User: The target is a TfoX domain-containing protein from Candidatus Jorgensenbacteria, possibly just one domain of it. What site does my nanobody face?

Target sequence: MLKRDKSFHDYVLYDLLGGIDGVVSRPMFSGWGIYKNGKIFAFIIDSDLYFKGNKETSRVFEEKGGKQFDYVKKSHPEPVKLPYWSVPEEILEDREVFTEWVSLATKN

Starting nanobody: EVQLVESGGGLVQAGGSLRLSCAASGSTSDIFIMGWYRQAPGKQRVVVASIDGDGITYYSNSVKGRFTISRDNAKNTVYLQMNSLKPEDTAVYYCWLLKFSGTEYWGQGTQVTVSS

In silico complex, binder last:
């Protein structure tokens, strides 16, 4: 079972985030948590990237197609919504918008 | 592992307030998110609110503006301030804790009853 996708992880960390000082990754769930200066601002599960949000920033993420992450367990109550929003592929390919999303996620 | 001890439930009239507390003990070094679920009679358990280690909160639509979740990281304790209570808030409230590993823990629940 492949639990962590190194190729997408490397693309995110070294290409998309490569110009940002203090960014590191650590295992989280079945993927990777992404930290700036010791503070988590994103995570990767499979080939999906999620950015941390709050009441104000979530509107920006959702307006552009981001979807809030649902934490789901088979034998448990309905999903818990975590304060992380998916980054659509078109945002990954739009440098200006992606940079804005990074700024919003790292300011929490 | 982790033990969750809830307190603060009870009977209150509509429009009133209650404050729930939940203290975590045991293996508490890896806590990602703490929060509250509730289960009304005949219904499934649903999320009420959650808070991460940085204080970022989530609230279900039914409690936004009335409930406030807060967290004392030094004490590994989460609180739920419930204001403007309605009969529809009547439920067993469960403390919930999620670790970065994906492991979760539940409290035994505390009854909240809001009379009309």
């Amino acid at each position: 079972m492949l639990k962590r996708d190194k190729s997408f992880h490397d693309y995110v960390l070294y290409d998309l985030l490569g110009g940002i000082d203090g960014v590191v990754s650590r295992p989280m769930f079945s993927g990777w948590g992404i930290y700036k200066n010791g503070k988590i601002f994103a995570f990767i599960i499979d080939s999906d990237l999620y950015f941390k949000g709050n009441k104000e920033t979530s509107r920006v993420f959702e307006e552009k197609g981001g979807k809030q992450f649902d934490y789901v367990k088979k034998s448990h109550p309905e999903p818990v919504k975590l304060p992380y929003w998916s980054v659509p592929e078109e945002i990954l390919e739009d440098r200006e918008v992606f940079t804005e999303w990074v700024s919003l996620a790292t300011k929490n | 592992e982790v033990q969750l001890v809830e307190s603060g439930g009870g009977l209150v009239q509509a429009g009133g307030s209650l404050r729930l507390s939940c203290a975590a003990s045991g293996s508490t070094s890896d806590i990602f998110i703490m929060g509250w679920y509730r289960q009304a009679p005949g219904k499934q358990r649903v999320v009420v609110a959650s808070i991460d280690g940085d204080g970022i909160t989530y609230y279900s639509n039914s409690v936004k503006g009335r409930f406030t979740i807060s967290r004392d990281n030094a004490k590994n304790t989460v609180y739920l301030q419930m204001n403007s209570l309605k009969p529809e808030d009547t439920a067993v409230y469960y403390c919930w804790l999620l670790k970065f590993s994906g492991t979760e823990y539940w409290g035994q629940g505390t009854q909240v009853t809001v009379s009309s």

Model: The site is mostly loops and strands, including the target's Met28, Phe29, Lys52 and much of the stretch from Tyr71 to Tyr84. Numbering is sequential along each chain, with no antibody scheme. All structures and outcomes here are computed predictions, plausible but unconfirmed by measurement.

User: The first trial is Phe32→Ile in the binder's CDR1. What happens?

Model: Phe32 rests against the target's Met28, Phe29 and Tyr84. The substitution is predicted to be severely damaging, leaving no reliable binding arrangement. Isoleucine is also hydrophobic, but probably lacks the reach and flat face that suit this aromatic patch.

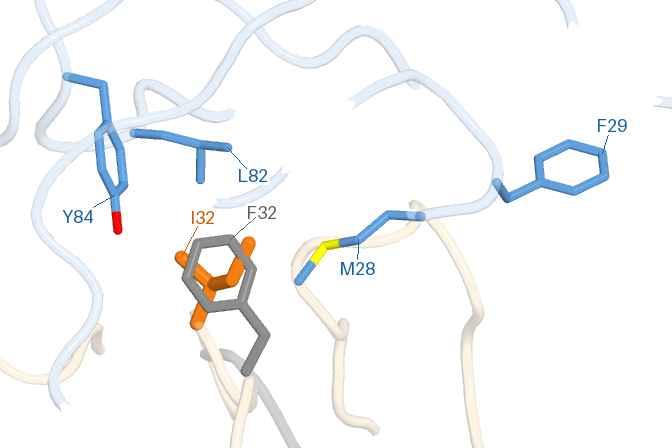
Binder Phe32→Ile near target Met28, Phe29, Leu82 and Tyr84, with the old side chain gray, the new one orange and target residues blue. Dashes in these pictures mark polar contacts in a single prediction; the text goes by what most predictions agree on, which may be fewer bonds.

User: What about Ile56→Leu in CDR2?

Model: Ile56 touches the target's Lys52 and Pro83. Leucine is predicted to be tolerated without benefit, so the starting design remains the current lead. It keeps both partners, as might be expected of a similarly sized side chain. Elsewhere, binder Phe32 gains target Leu82, while binder Glu104 loses target Lys73.

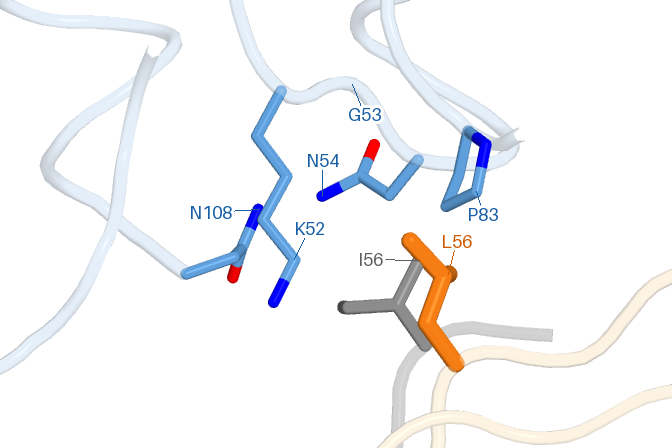
Binder Ile56→Leu beside target Lys52, Asn54 and Pro83.

User: And Gly102→His in CDR3?

Model: The backbone of Gly102 hydrogen-bonds to the target's Tyr71 and Lys73. The variant is predicted to bind far worse and cannot be placed with confidence. The loop may need glycine's small size or backbone freedom to make those bonds.

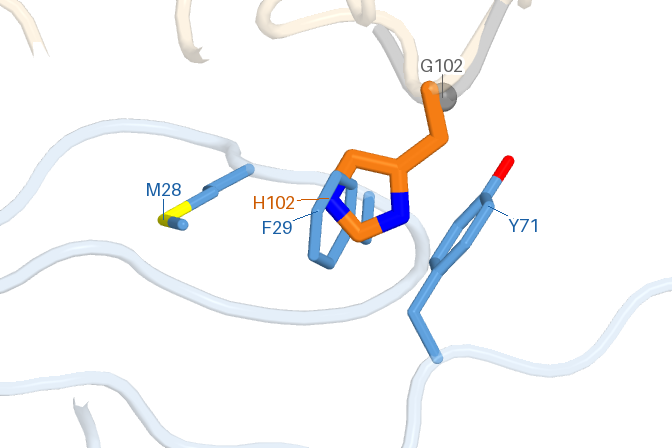
Binder Gly102→His, overlaid on the earlier pose, with target Met28, Phe29 and Tyr71.

User: How does Leu98→Tyr fare?

Model: Leu98, also in CDR3, lies against the target's Phe29 and Tyr71. Tyrosine is predicted to be highly damaging, and no dependable complex emerges. Its larger ring and polar hydroxyl may fit poorly in a space that suits leucine.

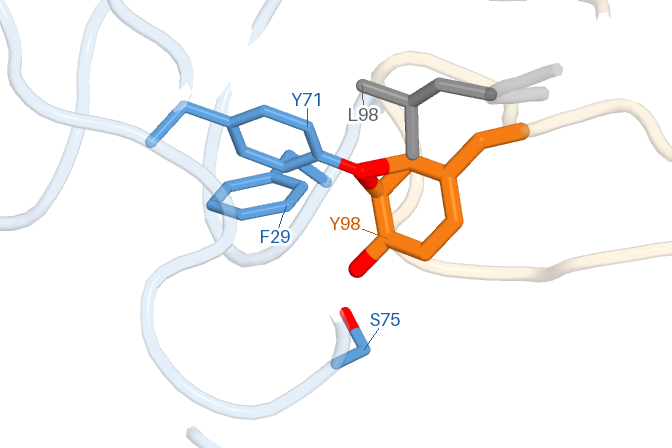
Binder Leu98→Tyr near target Phe29, Tyr71 and Ser75.

User: What does Asp52→Glu do?

Model: The binder's Asp52, in CDR2, forms a salt bridge with the target's Lys52. Predicted binding is much worse, with the nanobody's placement uncertain. Since the charge is unchanged, the extra methylene probably puts the carboxylate in a less useful position.

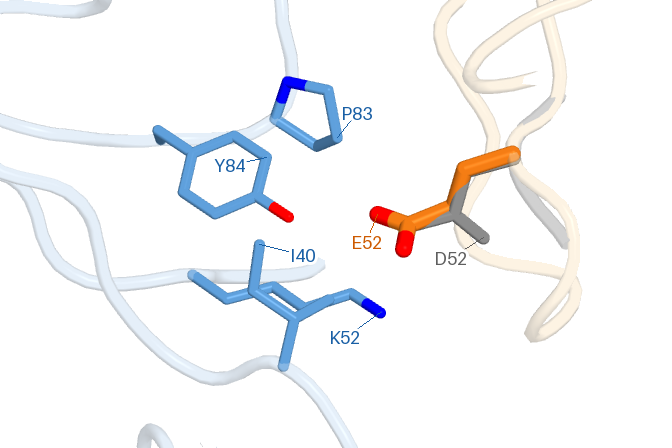
Binder Asp52→Glu, overlaid on the earlier pose, with target Ile40, Lys52 and Tyr84.

User: What about Glu104→Phe in CDR3?

Model: Glu104 contacts the target's Lys73 and His76, hydrogen-bonding to the histidine. This substitution is predicted to be very damaging, and it yields no trustworthy contacts. Phenylalanine cannot make that hydrogen bond, but its rigid bulk could be the greater problem.

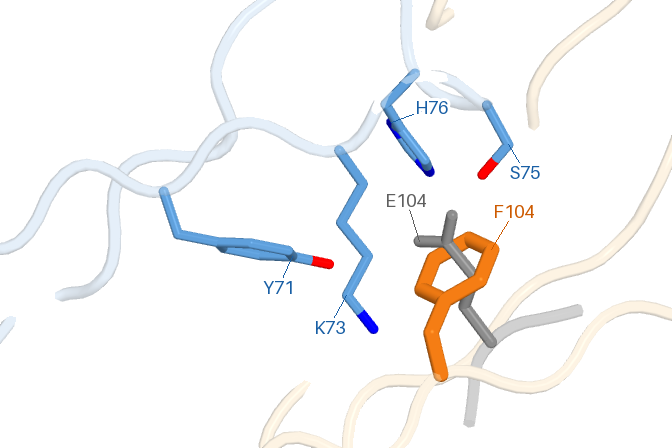
Binder Glu104→Phe among target Tyr71, Lys73 and His76.

User: And Ile56→Phe?

Model: In the current lead, Ile56 still meets the target's Lys52 and Pro83. Phenylalanine is predicted to be advantageous, and this variant becomes the current lead. The ring touches target Asn54 and Pro83. Binder Phe32 also gains target Leu82, although binder Tyr37 loses target Val80 and binder Gly102 loses its hydrogen bond to target Lys73. Aromatic rings often sit well against proline, which may explain a gain that leucine does not offer.

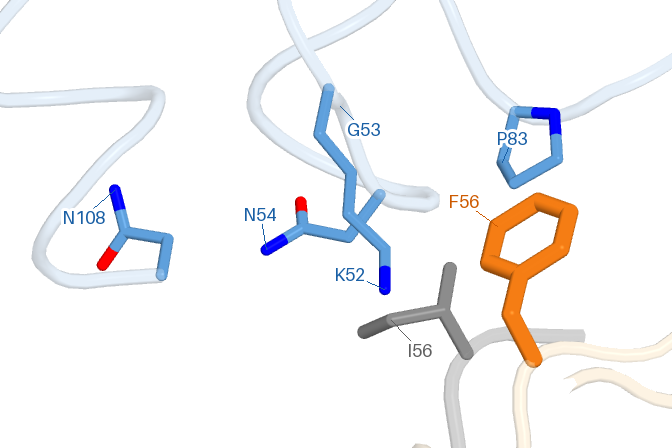
Binder Ile56→Phe beside target Lys52, Asn54 and Pro83.

User: With Phe56 carried forward, what does Leu98→Glu do?

Model: Leu98 has the target's Phe29 and Tyr71 as neighbours. The variant is predicted to bind far worse, with no well-defined docking. Burying a charge against these rings is probably costly. Together with the tyrosine trial, this suggests a need for a moderately sized nonpolar side chain.

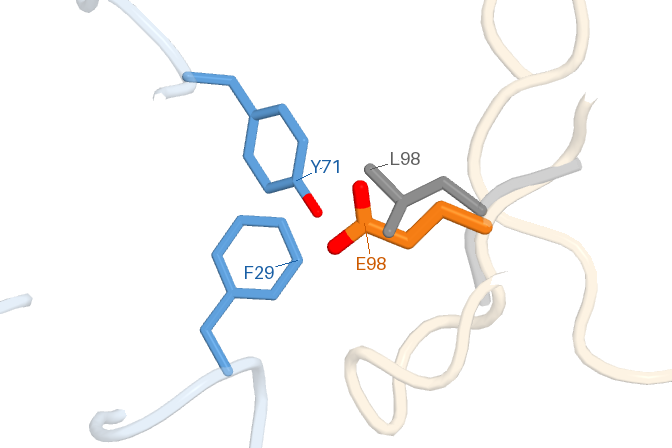
Binder Leu98→Glu, overlaid on the earlier pose, with target Phe29 and Tyr71.

User: How about Ser50→Met in CDR2?

Model: Ser50 only grazes the target's Val80. Methionine is predicted to be damaging. It makes fuller contact with that valine, but binder Phe32 loses target Leu82. The added bulk may disturb the neighbouring fit, so a new contact need not be a net gain.

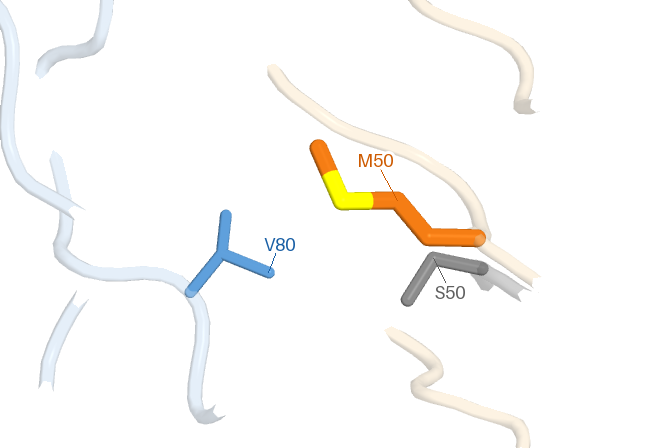
Binder Ser50→Met next to target Val80.

User: And Lys99→Leu in CDR3?

Model: Lys99 makes only glancing contact with the target's Phe29. The substitution is predicted to be neutral, and the current lead keeps lysine. Leucine is just as peripheral, which probably explains why removing the charge matters little.

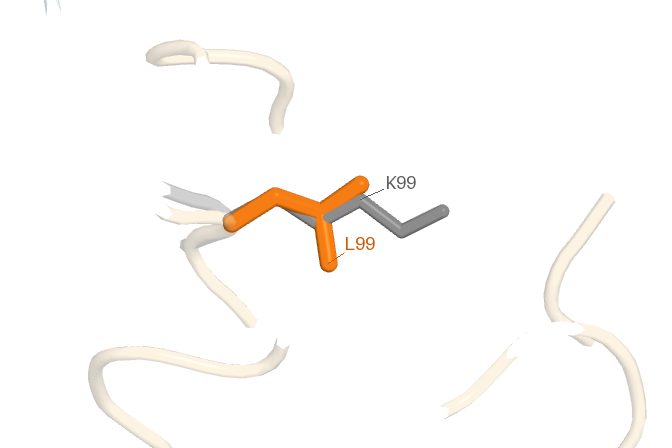
Binder Lys99→Leu, with no target residue near enough to be drawn.

User: What happens with Asp54→Gln in CDR2?

Model: The binder's Asp54 shares in the salt bridging to the target's Lys52. Glutamine is predicted to be strongly damaging, leaving the binding mode unresolved. It removes the charge and lengthens the side chain, and either change could be responsible.

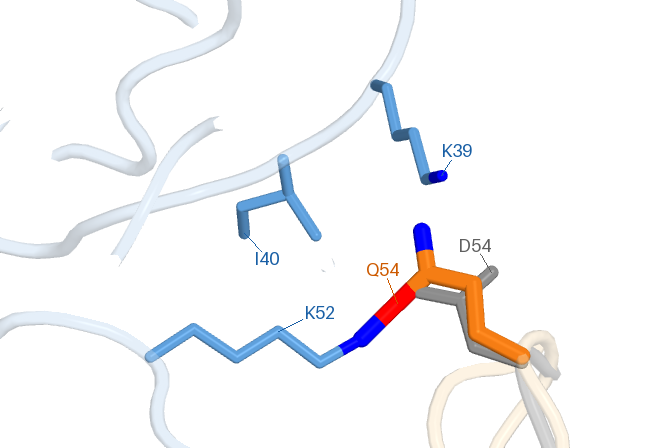
Binder Asp54→Gln near target Lys39, Ile40 and Lys52.

User: What about Phe32→Lys?

Model: Phe32 now nestles among the target's Met28, Phe29, Leu82 and Tyr84. With lysine, the nanobody is predicted to bind much worse and has no convincing placement. A charged amine probably suits this nonpolar patch poorly, and like isoleucine, lysine lacks the ring.

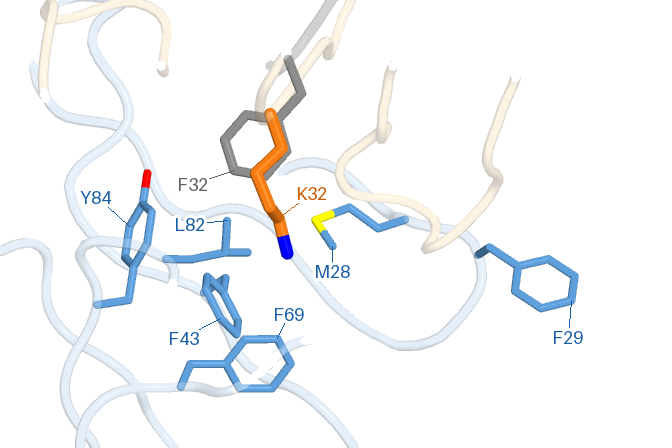
Binder Phe32→Lys among target Met28, Phe29, Leu82 and Tyr84.

User: And Tyr58→Asp in CDR2?

Model: Tyr58 lies along the target's Lys81. The variant is predicted to bind worse. Aspartate hardly reaches the lysine, and binder Val47 loses contact with target Val80. The ring's broad surface seems more useful here than an opposite charge on a short side chain.

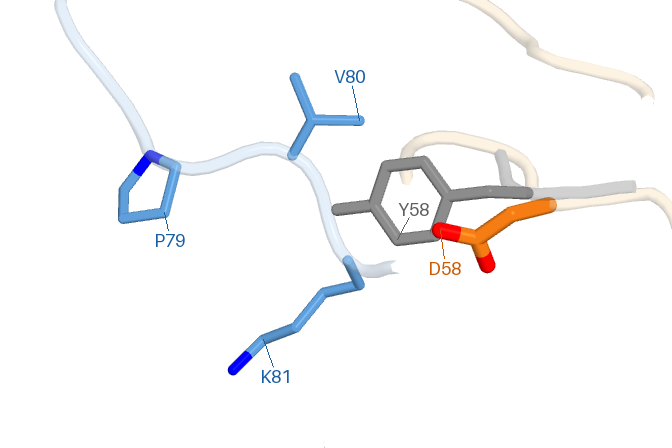
Binder Tyr58→Asp beside target Pro79, Val80 and Lys81.

User: What does Glu104→Leu do?

Model: In the current lead, Glu104 touches the target's Lys73 and hydrogen-bonds to its His76. The variant is predicted to bind better and becomes the current lead. Leucine contacts target Tyr71, Lys73 and Val80, and the nanobody shifts on the site. Binder Phe32 trades target Leu82 for Ile40, binder Ile33 gains target Pro83, and binder Phe56 gains target Lys52. Binder Tyr37 loses its contact and hydrogen bond with target His76.

Leucine probably fits a nonpolar space that phenylalanine cannot. The glutamate's hydrogen bond appears dispensable, though the shift makes it hard to credit any single contact.

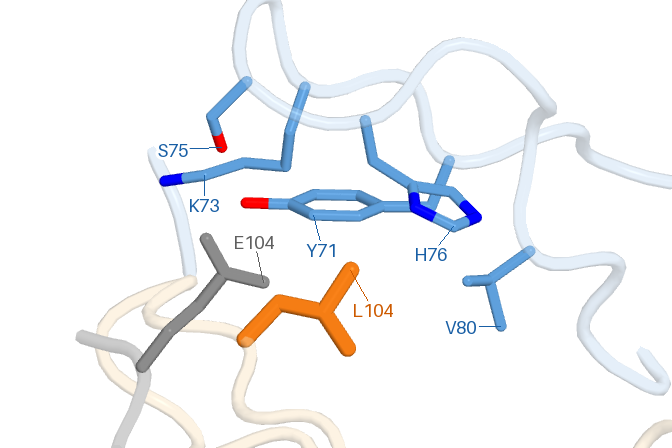
Binder Glu104→Leu among target Tyr71, Lys73, His76 and Val80.

User: With Phe56 and Leu104 in place, how does Ser101→Val fare?

Model: Ser101, in CDR3, just brushes the target's Phe29. Valine is predicted to be severely damaging. It touches that ring just as lightly, so the contacts do not explain the result.

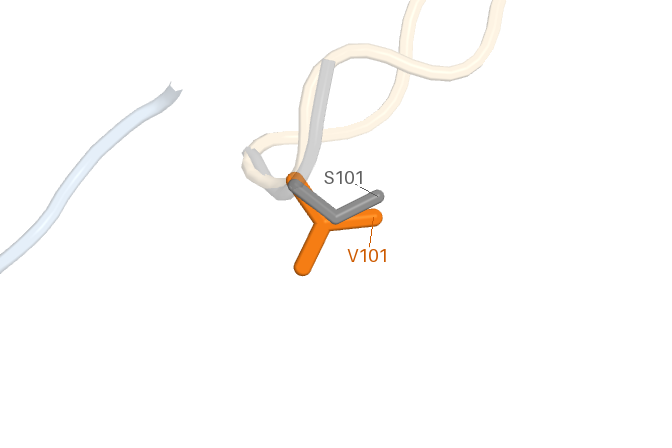
Binder Ser101→Val, with no target residue near enough to be drawn.

User: And Ser101→Asp?

Model: The starting point is the same serine at the edge of the target's Phe29. Aspartate is predicted to be advantageous and is carried into the current lead. Its contact remains marginal, again leaving the result unexplained. The loop may prefer a small polar residue to a nonpolar, beta-branched one, and a negative charge might complement this lysine-rich site.

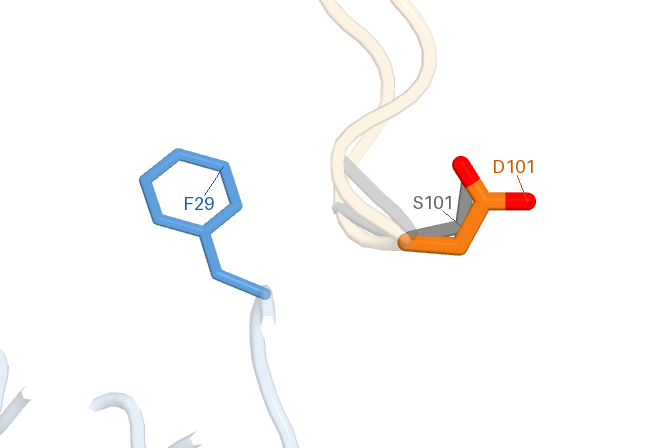
Binder Ser101→Asp near target Phe29.

User: What about Asp54→Asn?

Model: In the current lead, binder Asp54 only skims the target's Lys39, Ile40 and Lys52. Asparagine is predicted to be highly damaging, with no reliable bound structure. It is close to aspartate in size but, like glutamine, uncharged. Both trials suggest that attraction to the nearby target lysines matters, even without a close salt bridge.

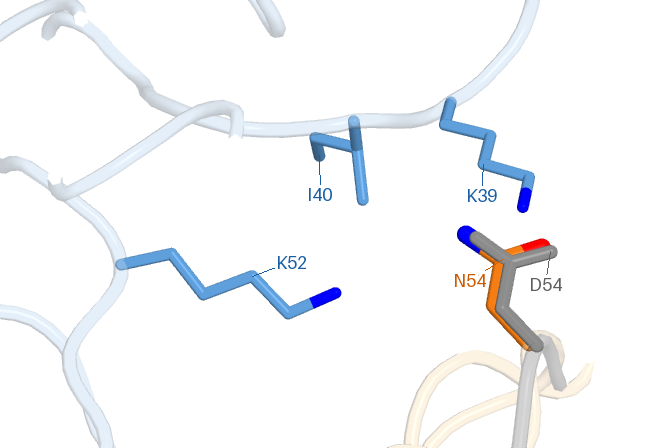
Binder Asp54→Asn, overlaid on the earlier pose, with target Lys39, Ile40 and Lys52.

User: Which design is best overall?

Model: The one combining Ile56→Phe, Glu104→Leu and Ser101→Asp. It is predicted to bind far better than the start, and its interface is modelled with confidence.

Final sequence: EVQLVESGGGLVQAGGSLRLSCAASGSTSDIFIMGWYRQAPGKQRVVVASIDGDGFTYYSNSVKGRFTISRDNAKNTVYLQMNSLKPEDTAVYYCWLLKFDGTLYWGQGTQVTVSS

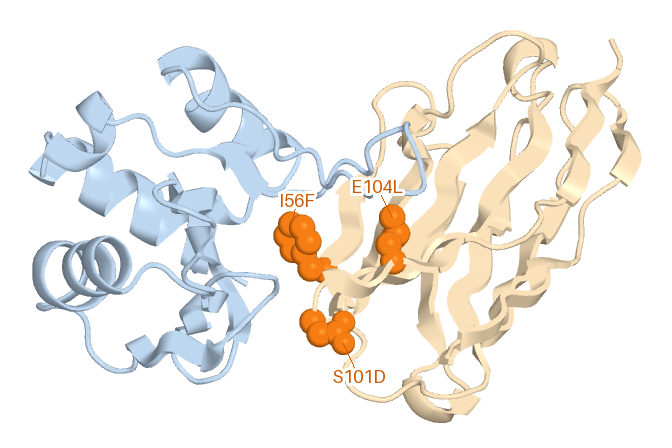
The whole final complex, with the target pale blue, the binder pale orange and side chains that differ from the start as orange spheres.

User: What does this target want from a binder?

Model: The predictions favor closely fitted nonpolar contacts. Binder Phe32 supplies a ring for target Met28, Phe29, Ile40 and Tyr84, while binder Phe56 and Tyr58 flank target Pro83. Leucines at binder positions 98 and 104 meet target Tyr71 and its neighbours. The binder's Ile33, Tyr37, Arg45, Trp96, Phe100 and Trp106 also line the interface, but no trial tests them.

Among polar features, the predictions favor aspartates at binder positions 52 and 54 near target Lys52, another at 101, and glycine at 102, whose backbone bonds to target Tyr71.

On the binder, they argue against removing the rings at 32 and 58, lengthening Asp52, neutralizing Asp54, or putting a charge at 32 or 98. They also disfavor methionine at 50, valine at 101 and rings at 98, 102 or 104, so a larger side chain appears useful only where its shape suits the site.